# Designing a nanobody against a DUF2750 domain-containing protein

The target is a DUF2750 domain-containing protein: MPYKLNEKQFTSISNLSEAERYDYFMRNVAKWEEIWSLHSPEGWVELSVDDGQACLPIWPHPDFAAAWAVSEWTDCKPKAIKLAVWLERWTAGLEGDDTVLAIFPVNEGEGMILTPAELEAALLAECEE

The starting nanobody, numbered sequentially along its chain, is: QVQLQESGGGLVQAGDSLRLSCTTSGSTDDIDRTGWFRQAPGEEREFGASITWGGSTDYADSVKGRFTISRDNAKNTVYLQMNSLKAEDTAVYYCAARIIPGGTSTEGYDYWGQGTQVTVSS

Folding the sequences together gives this model.
């Protein structure tokens, strides 16, 4: 169940810089133990980065994912992944496929790109705090 | 929990066709896609093909043009039509389902059937 996010918080957080959205993502995923992405009958949303590398966008809250899902992704819906499941199954699977992650993209700004191993290391370090 | 059951394997002659079936049951709402892998004796398990609920397909280069994956959503069944079979296609064929985003690695598939033997004699 996602934490409460009012309209003023949503706007303020969406206007953060790429680095600030990265920090916000890590803190809130570590605290609330959920990662969000977008899913449809055609599967999870898959972007391409340089040279056709597969990329999965991820968010700390469903409202940010839903706001990003415009144009060709309007049929996608936010779907949560529990952090424990992510660490147990997703990191290894995505690493095996060389899939990278876009951290908290917004409509007017891209997210930082991480490997699944880099994401896991960052989240585990955040959980120590 | 998801259960996968393969059927349709057997002994055929080179040049023959064979259709495998995979029926899914249980908690299928979280499945991103269902696919087929194969494992020849002494080899690693190899990706063959996958299909999403909506019908998008992906094929390994080794089977493209000869194998066709399809699904019947009303029956919760995924098919692999194998044409122009060769001795090199001899393997145990596994149905598998994945929850995470699409890919071909075995690590990404969470549920596996027990496998069905396909033997192609020359």
């Amino acid at each position: 169940m996602p934490y409460k996010l009012n309209e003023k918080q949503f706007t303020s957080i969406s206007n953060l810089s790429e680095a600030e959205r990265y920090d916000y993502f890590m803190r809130n995923v570590a605290k609330w133990e959920e990662i969000w992405s977008l899913h449809s009958p055609e599967g999870w949303v898959e972007l391409s980065v340089d040279d056709g590398q597969a990329c999965l966008p991820i968010w700390p809250h469903p409202d940010f994912a839903a706001a990003w899902a415009v144009s060709e992704w309007t049929d996608c819906k936010p779907k949560a992944i529990k952090l424990a499941v992510w660490l147990e199954r997703w990191t290894a699977g995505l690493e095996g496929d060389d899939t990278v992650l876009a951290i908290f993209p917004v409509n007017e700004g891209e997210g930082m790109i991480l490997t699944p191993a880099e994401l896991e290391a960052a989240l585990l370090a955040e959980c120590e705090e | 929990q998801v259960q996968l059951q393969e059927s349709g394997g057997g002994l055929v002659q080179a040049g023959d066709s064979l259709r495998l079936s995979c029926t899914t049951s249980g908690s299928t709402d979280d499945i991103d896609r269902t696919g087929w892998f194969r494992q020849a004796p002494g080899e690693e398990r190899e990706f063959g093909a996958s299909i999403t609920w909506g019908g998008s397909t992906d094929y390994a280069d080794s089977v493209k043009g000869r194998f066709t994956i399809s699904r019947d959503n009303a029956k919760n069944t995924v098919y692999l039509q194998m044409n122009s079979l060769k001795a090199e296609d001899t393997a145990v064929y596994y149905c598998a389902a994945r929850i995470i985003p699409g890919g071909t690695s075995t690590e990404g598939y969470d549920y596996w059937g027990q496998g069905t033997q396909v033997t192609v004699s020359s």

All structures and binding outcomes here are computed, not measured.

## p.Gly103Tyr + p.Gly108Ser

In the binder's CDR3, Gly103 grazes target Asp97 and Gly108 grazes target Gly93. Would p.Gly103Tyr + p.Gly108Ser bind better or worse than the starting design?

Far worse, by prediction. No reliable binding arrangement emerges, and the start remains the working design. The loop may need glycine's small size or flexibility at one or both sites.

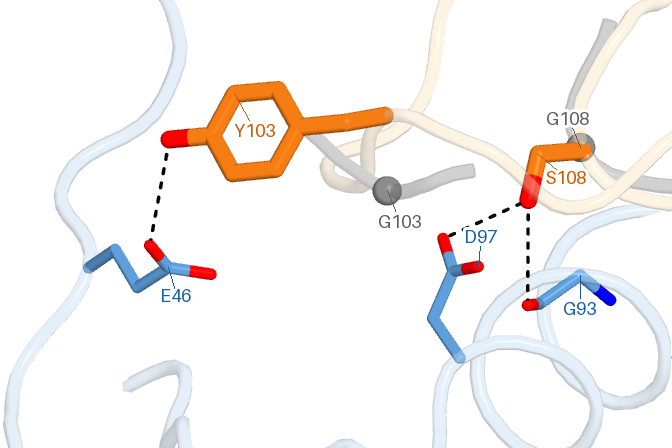
The p.Gly103Tyr + p.Gly108Ser substitutions, with old side chains gray, new ones orange, and target Glu46, Gly93 and Asp97 blue. Here and below, any dashes link polar atoms that lie close in one sampled model; the discussion ignores those that don't recur across predictions.

## p.Ile99Ser + p.Pro101Val + p.Asp110Gln

Also in CDR3, Ile99's backbone hydrogen-bonds to target Trp44, Pro101 nestles among target Trp44, Leu56, Trp90 and Leu94, and Asp110 forms a salt bridge with target Arg89. Is p.Ile99Ser + p.Pro101Val + p.Asp110Gln likely to hurt the interaction?

Yes, it likely hurts badly. The variant cannot be placed with confidence. Disturbing proline's fit in that hydrophobic patch is a plausible cause, though the other substitutions may contribute.

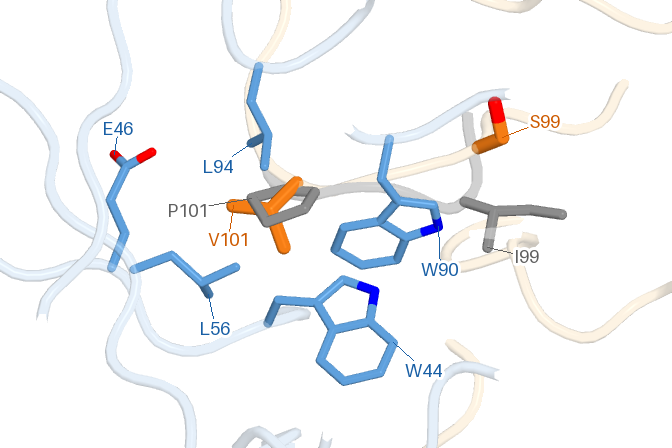
The p.Ile99Ser + p.Pro101Val substitutions with target Trp44, Leu56, Trp90 and Leu94.

## p.Gly54Ala + p.Ile99Val + p.Gly108Ser

Gly54 in CDR2 shares a backbone-to-backbone hydrogen bond with target Pro41, while Ile99 and Gly108 meet target Trp44 and Gly93, respectively. Is p.Gly54Ala + p.Ile99Val + p.Gly108Ser positive, negative or null for affinity?

Strongly negative, the prediction says, with no dependable complex. These are small chemical changes, so the loops may have little tolerance for altered shape.

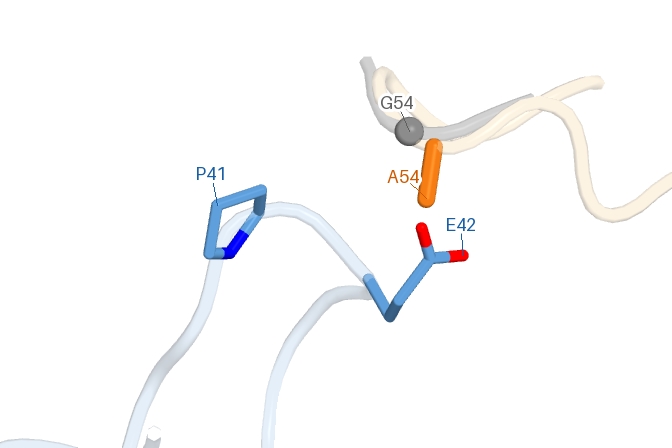
The p.Gly54Ala substitution laid onto the earlier design's pose, beside target Pro41 and Glu42.

## p.Gly102Asn + p.Ser105Tyr + p.Gly108Phe

In CDR3, Ser105 rests against target Gly96 and hydrogen-bonds to target Asp97, while Gly102 and Gly108 brush target Asp97 and Gly93. Does p.Gly102Asn + p.Ser105Tyr + p.Gly108Phe send binding up or down, or leave it flat?

Predicted binding goes sharply down, and no convincing placement remains. The larger side chains may crowd the target helix around Gly93.

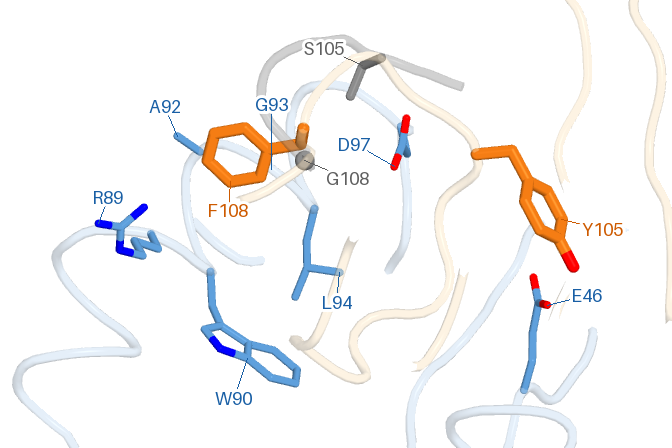
The p.Ser105Tyr + p.Gly108Phe substitutions laid onto the earlier design's pose, with target Arg89, Trp90, Gly93 and Asp97.

## p.Ser105Lys + p.Asp110Pro

Binder Ser105 contacts target Gly96 and Asp97, and binder Asp110 pairs with target Arg89. Would p.Ser105Lys + p.Asp110Pro bind better or worse than the working design?

Better, as modelled, and it becomes the working design. Lys105 stays against target Gly96 and hydrogen-bonds to its backbone, giving up the bonds to target Asp97. Pro110 trades the salt bridge for packing against target Arg89, and may stiffen the loop usefully, though neither substitution is tested alone.

Elsewhere, binder Asp29 gains a backbone hydrogen bond to target Lys79 as binder Asp30 loses its salt bridge there. Binder Thr52 and Trp53 gain bonds to target Pro41's backbone, and binder Thr104 loses its bond to target Asp97.

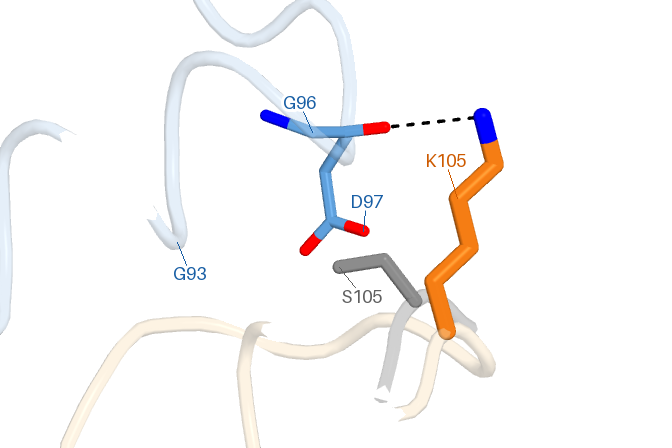
The p.Ser105Lys substitution with target Gly93, Gly96 and Asp97.

## p.Asp29Ser + p.Gly55Ser + p.Ile99Gly

Asp29 in CDR1 bonds through its backbone to target Lys79, Gly55 in CDR2 skims target Glu42, and Ile99 now leans on target Arg89 besides bonding to target Trp44. Is p.Asp29Ser + p.Gly55Ser + p.Ile99Gly likely to hurt?

Yes, a large loss is expected. Ser29 only grazes target Lys79, and Ser55 stays marginal. Gly99 keeps the backbone bond but has no side chain to lay against target Arg89. That may explain part of the loss, alongside hydrogen bonds lost by binder Asp32, Thr52 and Trp53.

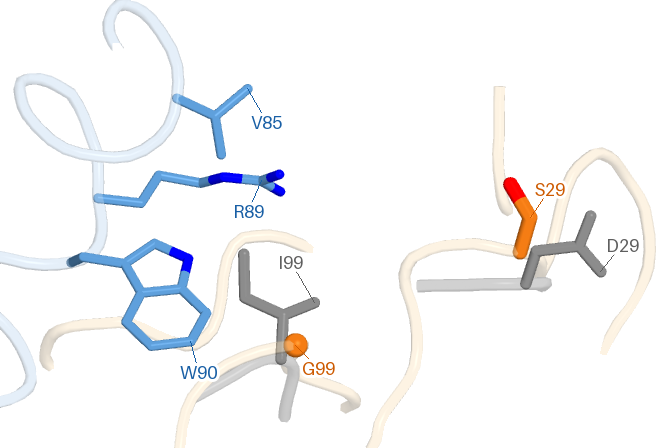
The p.Asp29Ser + p.Ile99Gly substitutions, with target Val85, Arg89 and Trp90 drawn.

## p.Gly54Pro + p.Tyr111Ser

Binder Gly54 bonds to target Pro41's backbone, whereas Tyr111 in CDR3 has no consistent partner. How does p.Gly54Pro + p.Tyr111Ser rate for affinity: positive, negative or null?

Very negative, as computed, without a trustworthy bound structure. Proline lacks a backbone amide hydrogen and restricts the chain's angles, so it could disrupt CDR2's approach to the target loop.

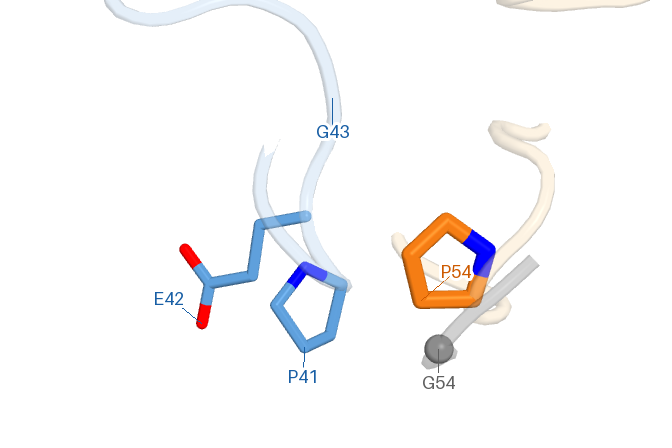
The p.Gly54Pro substitution with target Pro41, Glu42 and Gly43.

## p.Arg33Ile + p.Ile100His

Arg33 in CDR1 lightly touches target Glu42 and Gly43, and Ile100 in CDR3 lies against target Trp90, Gly93 and Leu94. Is binding up, down or flat with p.Arg33Ile + p.Ile100His?

Far down, by prediction. Ile33 makes no lasting contact, and binder Asp29, Asp32 and Thr52 lose hydrogen bonds. His100 keeps isoleucine's neighbours, but its polar ring probably suits this hydrophobic surface less well.

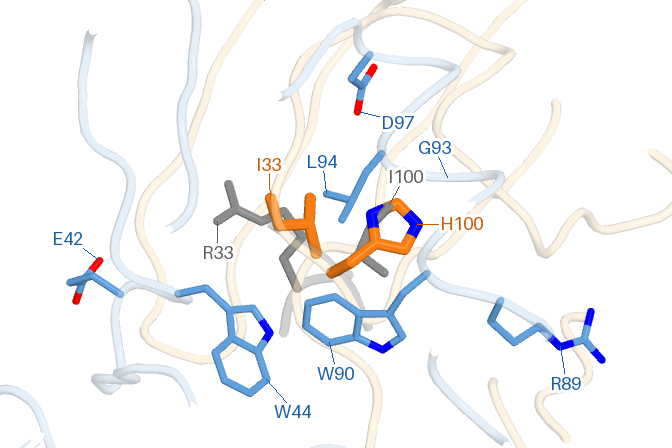
The p.Arg33Ile + p.Ile100His substitutions with target Glu42, Trp44, Trp90, Gly93 and Leu94.

## p.Ile99Asp + p.Gly103Val

Binder Ile99 contacts target Trp44 and Arg89, while binder Gly103 just reaches target Asp97. Would p.Ile99Asp + p.Gly103Val bind better or worse than the working design?

Worse, as modelled. Asp99 keeps the backbone bond and forms a salt bridge with target Arg89, and Val103 still only grazes target Asp97. The charge pair may not repay the lost nonpolar packing, or valine may strain the loop.

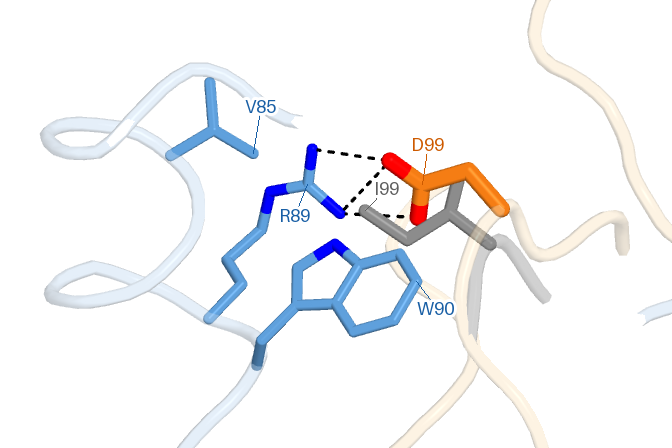
The p.Ile99Asp substitution with target Val85, Arg89 and Trp90.

## p.Asp29Glu + p.Asp32Trp + p.Tyr111Gln

Asp32 in CDR1 hydrogen-bonds to target His39 and to the backbone of target Trp44, against which it also rests. Binder Asp29 bonds to target Lys79, and binder Tyr111 lacks a stable contact. Is p.Asp29Glu + p.Asp32Trp + p.Tyr111Gln likely to hurt?

Yes, probably severely. No credible complex results. Tryptophan at 32 may be too bulky for a site where a small acid makes hydrogen bonds, although its effect is not isolated.

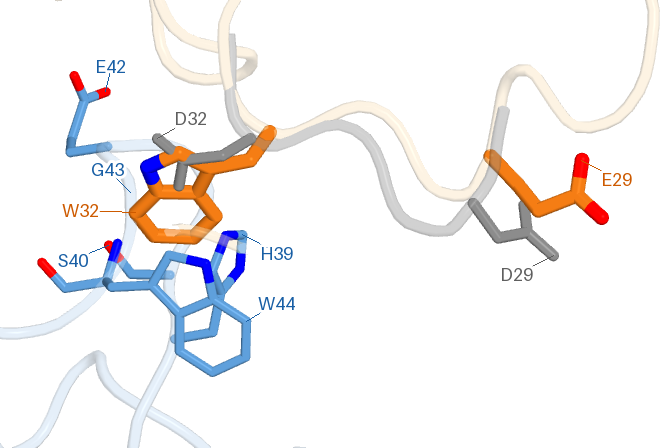
The p.Asp29Glu + p.Asp32Trp substitutions laid onto the earlier design's pose, with target His39, Glu42 and Trp44.

## p.Gly54Ser + p.Gly55Asn + p.Ser56His

In CDR2, Gly54 bonds to target Pro41, Gly55 skims target Glu42, and Ser56 hydrogen-bonds to that glutamate through backbone and side chain. Is p.Gly54Ser + p.Gly55Asn + p.Ser56His positive, negative or null for affinity?

Heavily negative, by prediction, and the binder's position becomes uncertain. Enlarging these consecutive residues may spoil the turn that fits the target loop.

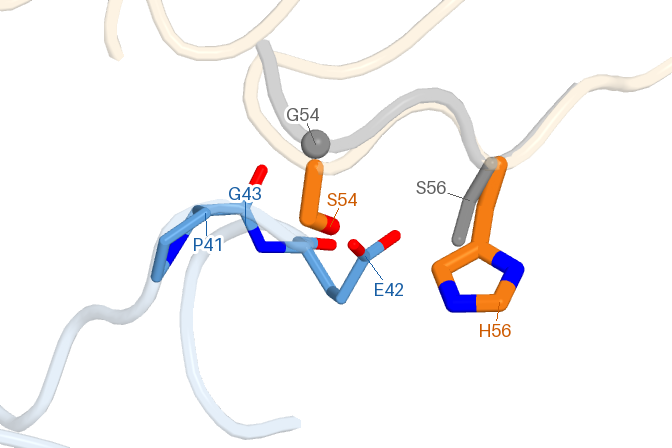
The p.Gly54Ser + p.Ser56His substitutions laid onto the earlier design's pose, with target Pro41, Glu42 and Gly43.

## p.Gly54Lys + p.Ile100Pro

Binder Gly54 meets target Pro41, and binder Ile100 covers target Trp90, Gly93 and Leu94. Does binding go up, go down or stay flat with p.Gly54Lys + p.Ile100Pro?

Computed binding goes steeply down, with no reliable arrangement to inspect. Losing glycine could distort CDR2, and proline could bend CDR3 away from the hydrophobic patch.

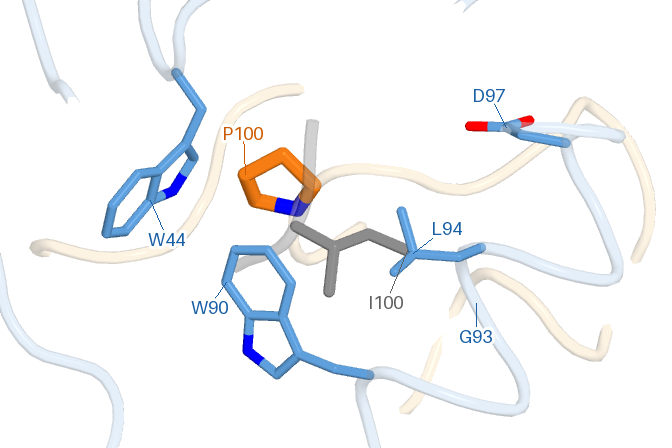
The p.Ile100Pro substitution with target Trp44, Trp90, Gly93 and Leu94.

## p.Trp53Ala + p.Asp58Asn + p.Ile100Tyr

In CDR2, Trp53 lies against target Pro41 and shares a backbone bond with it, while Asp58 has no regular partner. Binder Ile100 sits on target Trp90, Gly93 and Leu94. Would p.Trp53Ala + p.Asp58Asn + p.Ile100Tyr bind better or worse than the working design?

Much worse, as predicted. Neither Ala53 nor Asn58 holds a contact, and Tyr100 keeps isoleucine's neighbours. Binder Lys105 gains a salt bridge with target Asp98, but the losses include binder Asp32's bond to target His39. Tyrosine's bulk may shift how the binder sits.

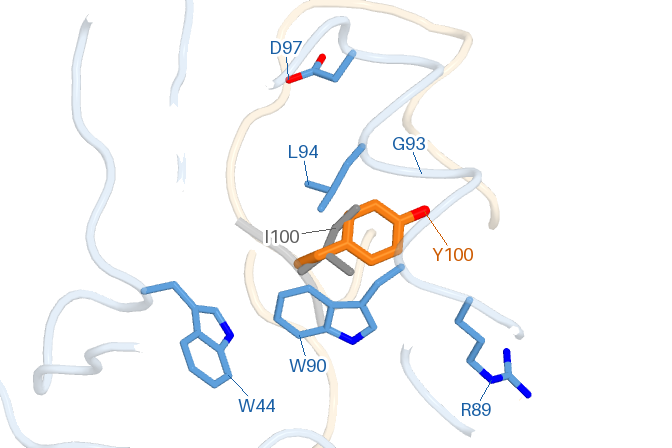
The p.Ile100Tyr substitution with target Trp44, Trp90, Gly93 and Leu94.

## p.Trp53Ser + p.Ile99Leu + p.Glu107Ser

Binder Trp53 contacts target Pro41, binder Ile99 contacts target Trp44 and Arg89, and Glu107 in CDR3 brushes target Gly93. Is p.Trp53Ser + p.Ile99Leu + p.Glu107Ser likely to hurt?

No, it is expected to help, and this becomes the working design. Ser53 lets go of target Pro41, Leu99 keeps isoleucine's contacts, and Ser107 grazes target Gly93 and Gly96. Binder Ser56, Pro101 and Tyr111 gain packing against target Glu42, Glu46 and Arg89, respectively, which may outweigh hydrogen bonds lost by binder Asp32 and Thr52. Trp53 appears dispensable, casting more suspicion on Tyr100 in the previous round.

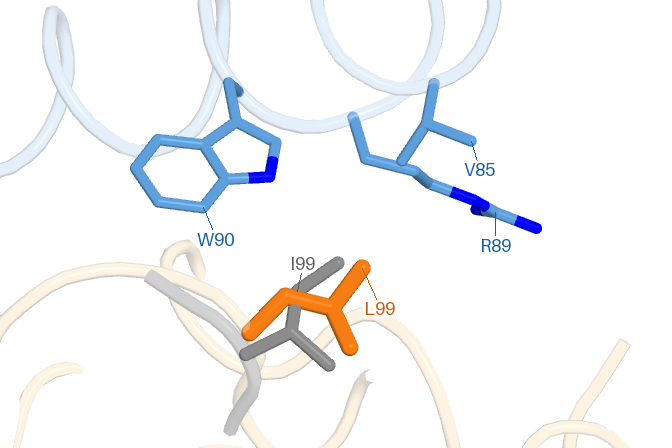
The p.Ile99Leu substitution with target Val85, Arg89 and Trp90.

## p.Asp29Glu + p.Thr106Glu

Binder Asp29's backbone bonds to target Lys79, and Thr106 in CDR3 makes no persistent contact. Is p.Asp29Glu + p.Thr106Glu positive, negative or null for affinity?

Positive, by prediction, and both substitutions are kept. Glu29 retains the backbone bond and Glu106 finds no steady partner, so the contacts do not explain the gain. The result suggests that Glu29 is not the main problem in its earlier combination with Trp32 and Gln111.

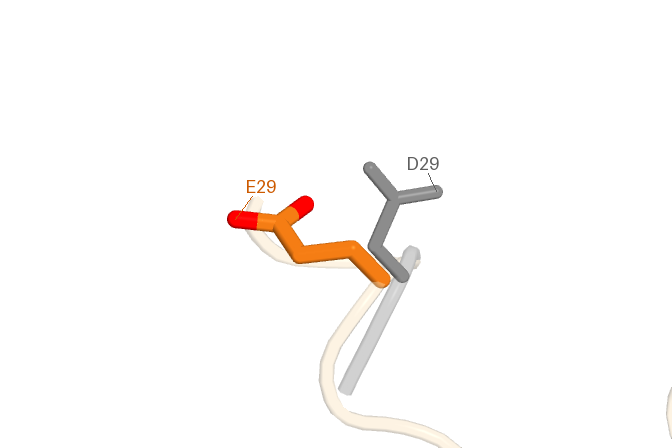
The p.Asp29Glu substitution, with no target residue close enough to be drawn.

## The resulting design

The overall best carries p.Asp29Glu + p.Trp53Ser + p.Ile99Leu + p.Ser105Lys + p.Thr106Glu + p.Glu107Ser + p.Asp110Pro. It is predicted to bind far better than the start, with a confidently modelled interface.

Its sequence is: QVQLQESGGGLVQAGDSLRLSCTTSGSTEDIDRTGWFRQAPGEEREFGASITSGGSTDYADSVKGRFTISRDNAKNTVYLQMNSLKAEDTAVYYCAARLIPGGTKESGYPYWGQGTQVTVSS

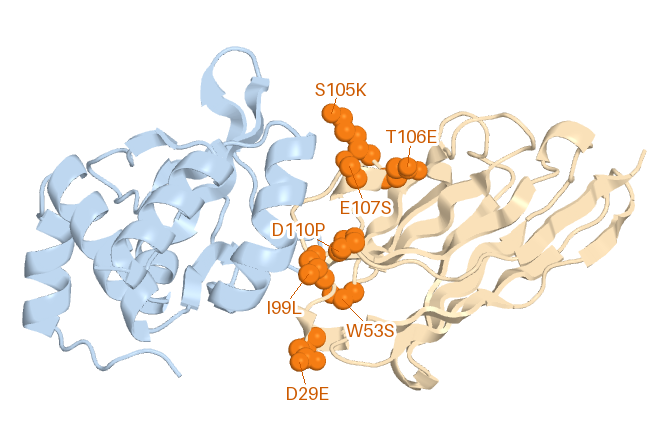
The whole final complex, with the target pale blue, the binder pale orange and side chains that differ from the start as orange spheres.

## What does this target want from a binder?

The predictions favor a nonpolar CDR3 core, with Ile100 and Pro101 covering target Trp44, Leu56, Trp90 and Leu94. Binder Leu99 bonds through its backbone to target Trp44 and joins Pro110 and Tyr111 around target Arg89, where a salt bridge appears unnecessary.

Around that core, they favor polar anchors: binder Asp32 to target His39, binder Arg98 to target Asp97, binder Lys105 to target Gly96, and binder Glu29's backbone to target Lys79. In CDR2, compact Thr52 and Ser56 suit target Pro41 and Glu42.

They disfavor histidine, tyrosine or proline at binder position 100, small or charged residues at 99, bulk at 32, and replacing the glycines at 54, 55, 102, 103 and 108. Every round combines substitutions, so these preferences remain inferences.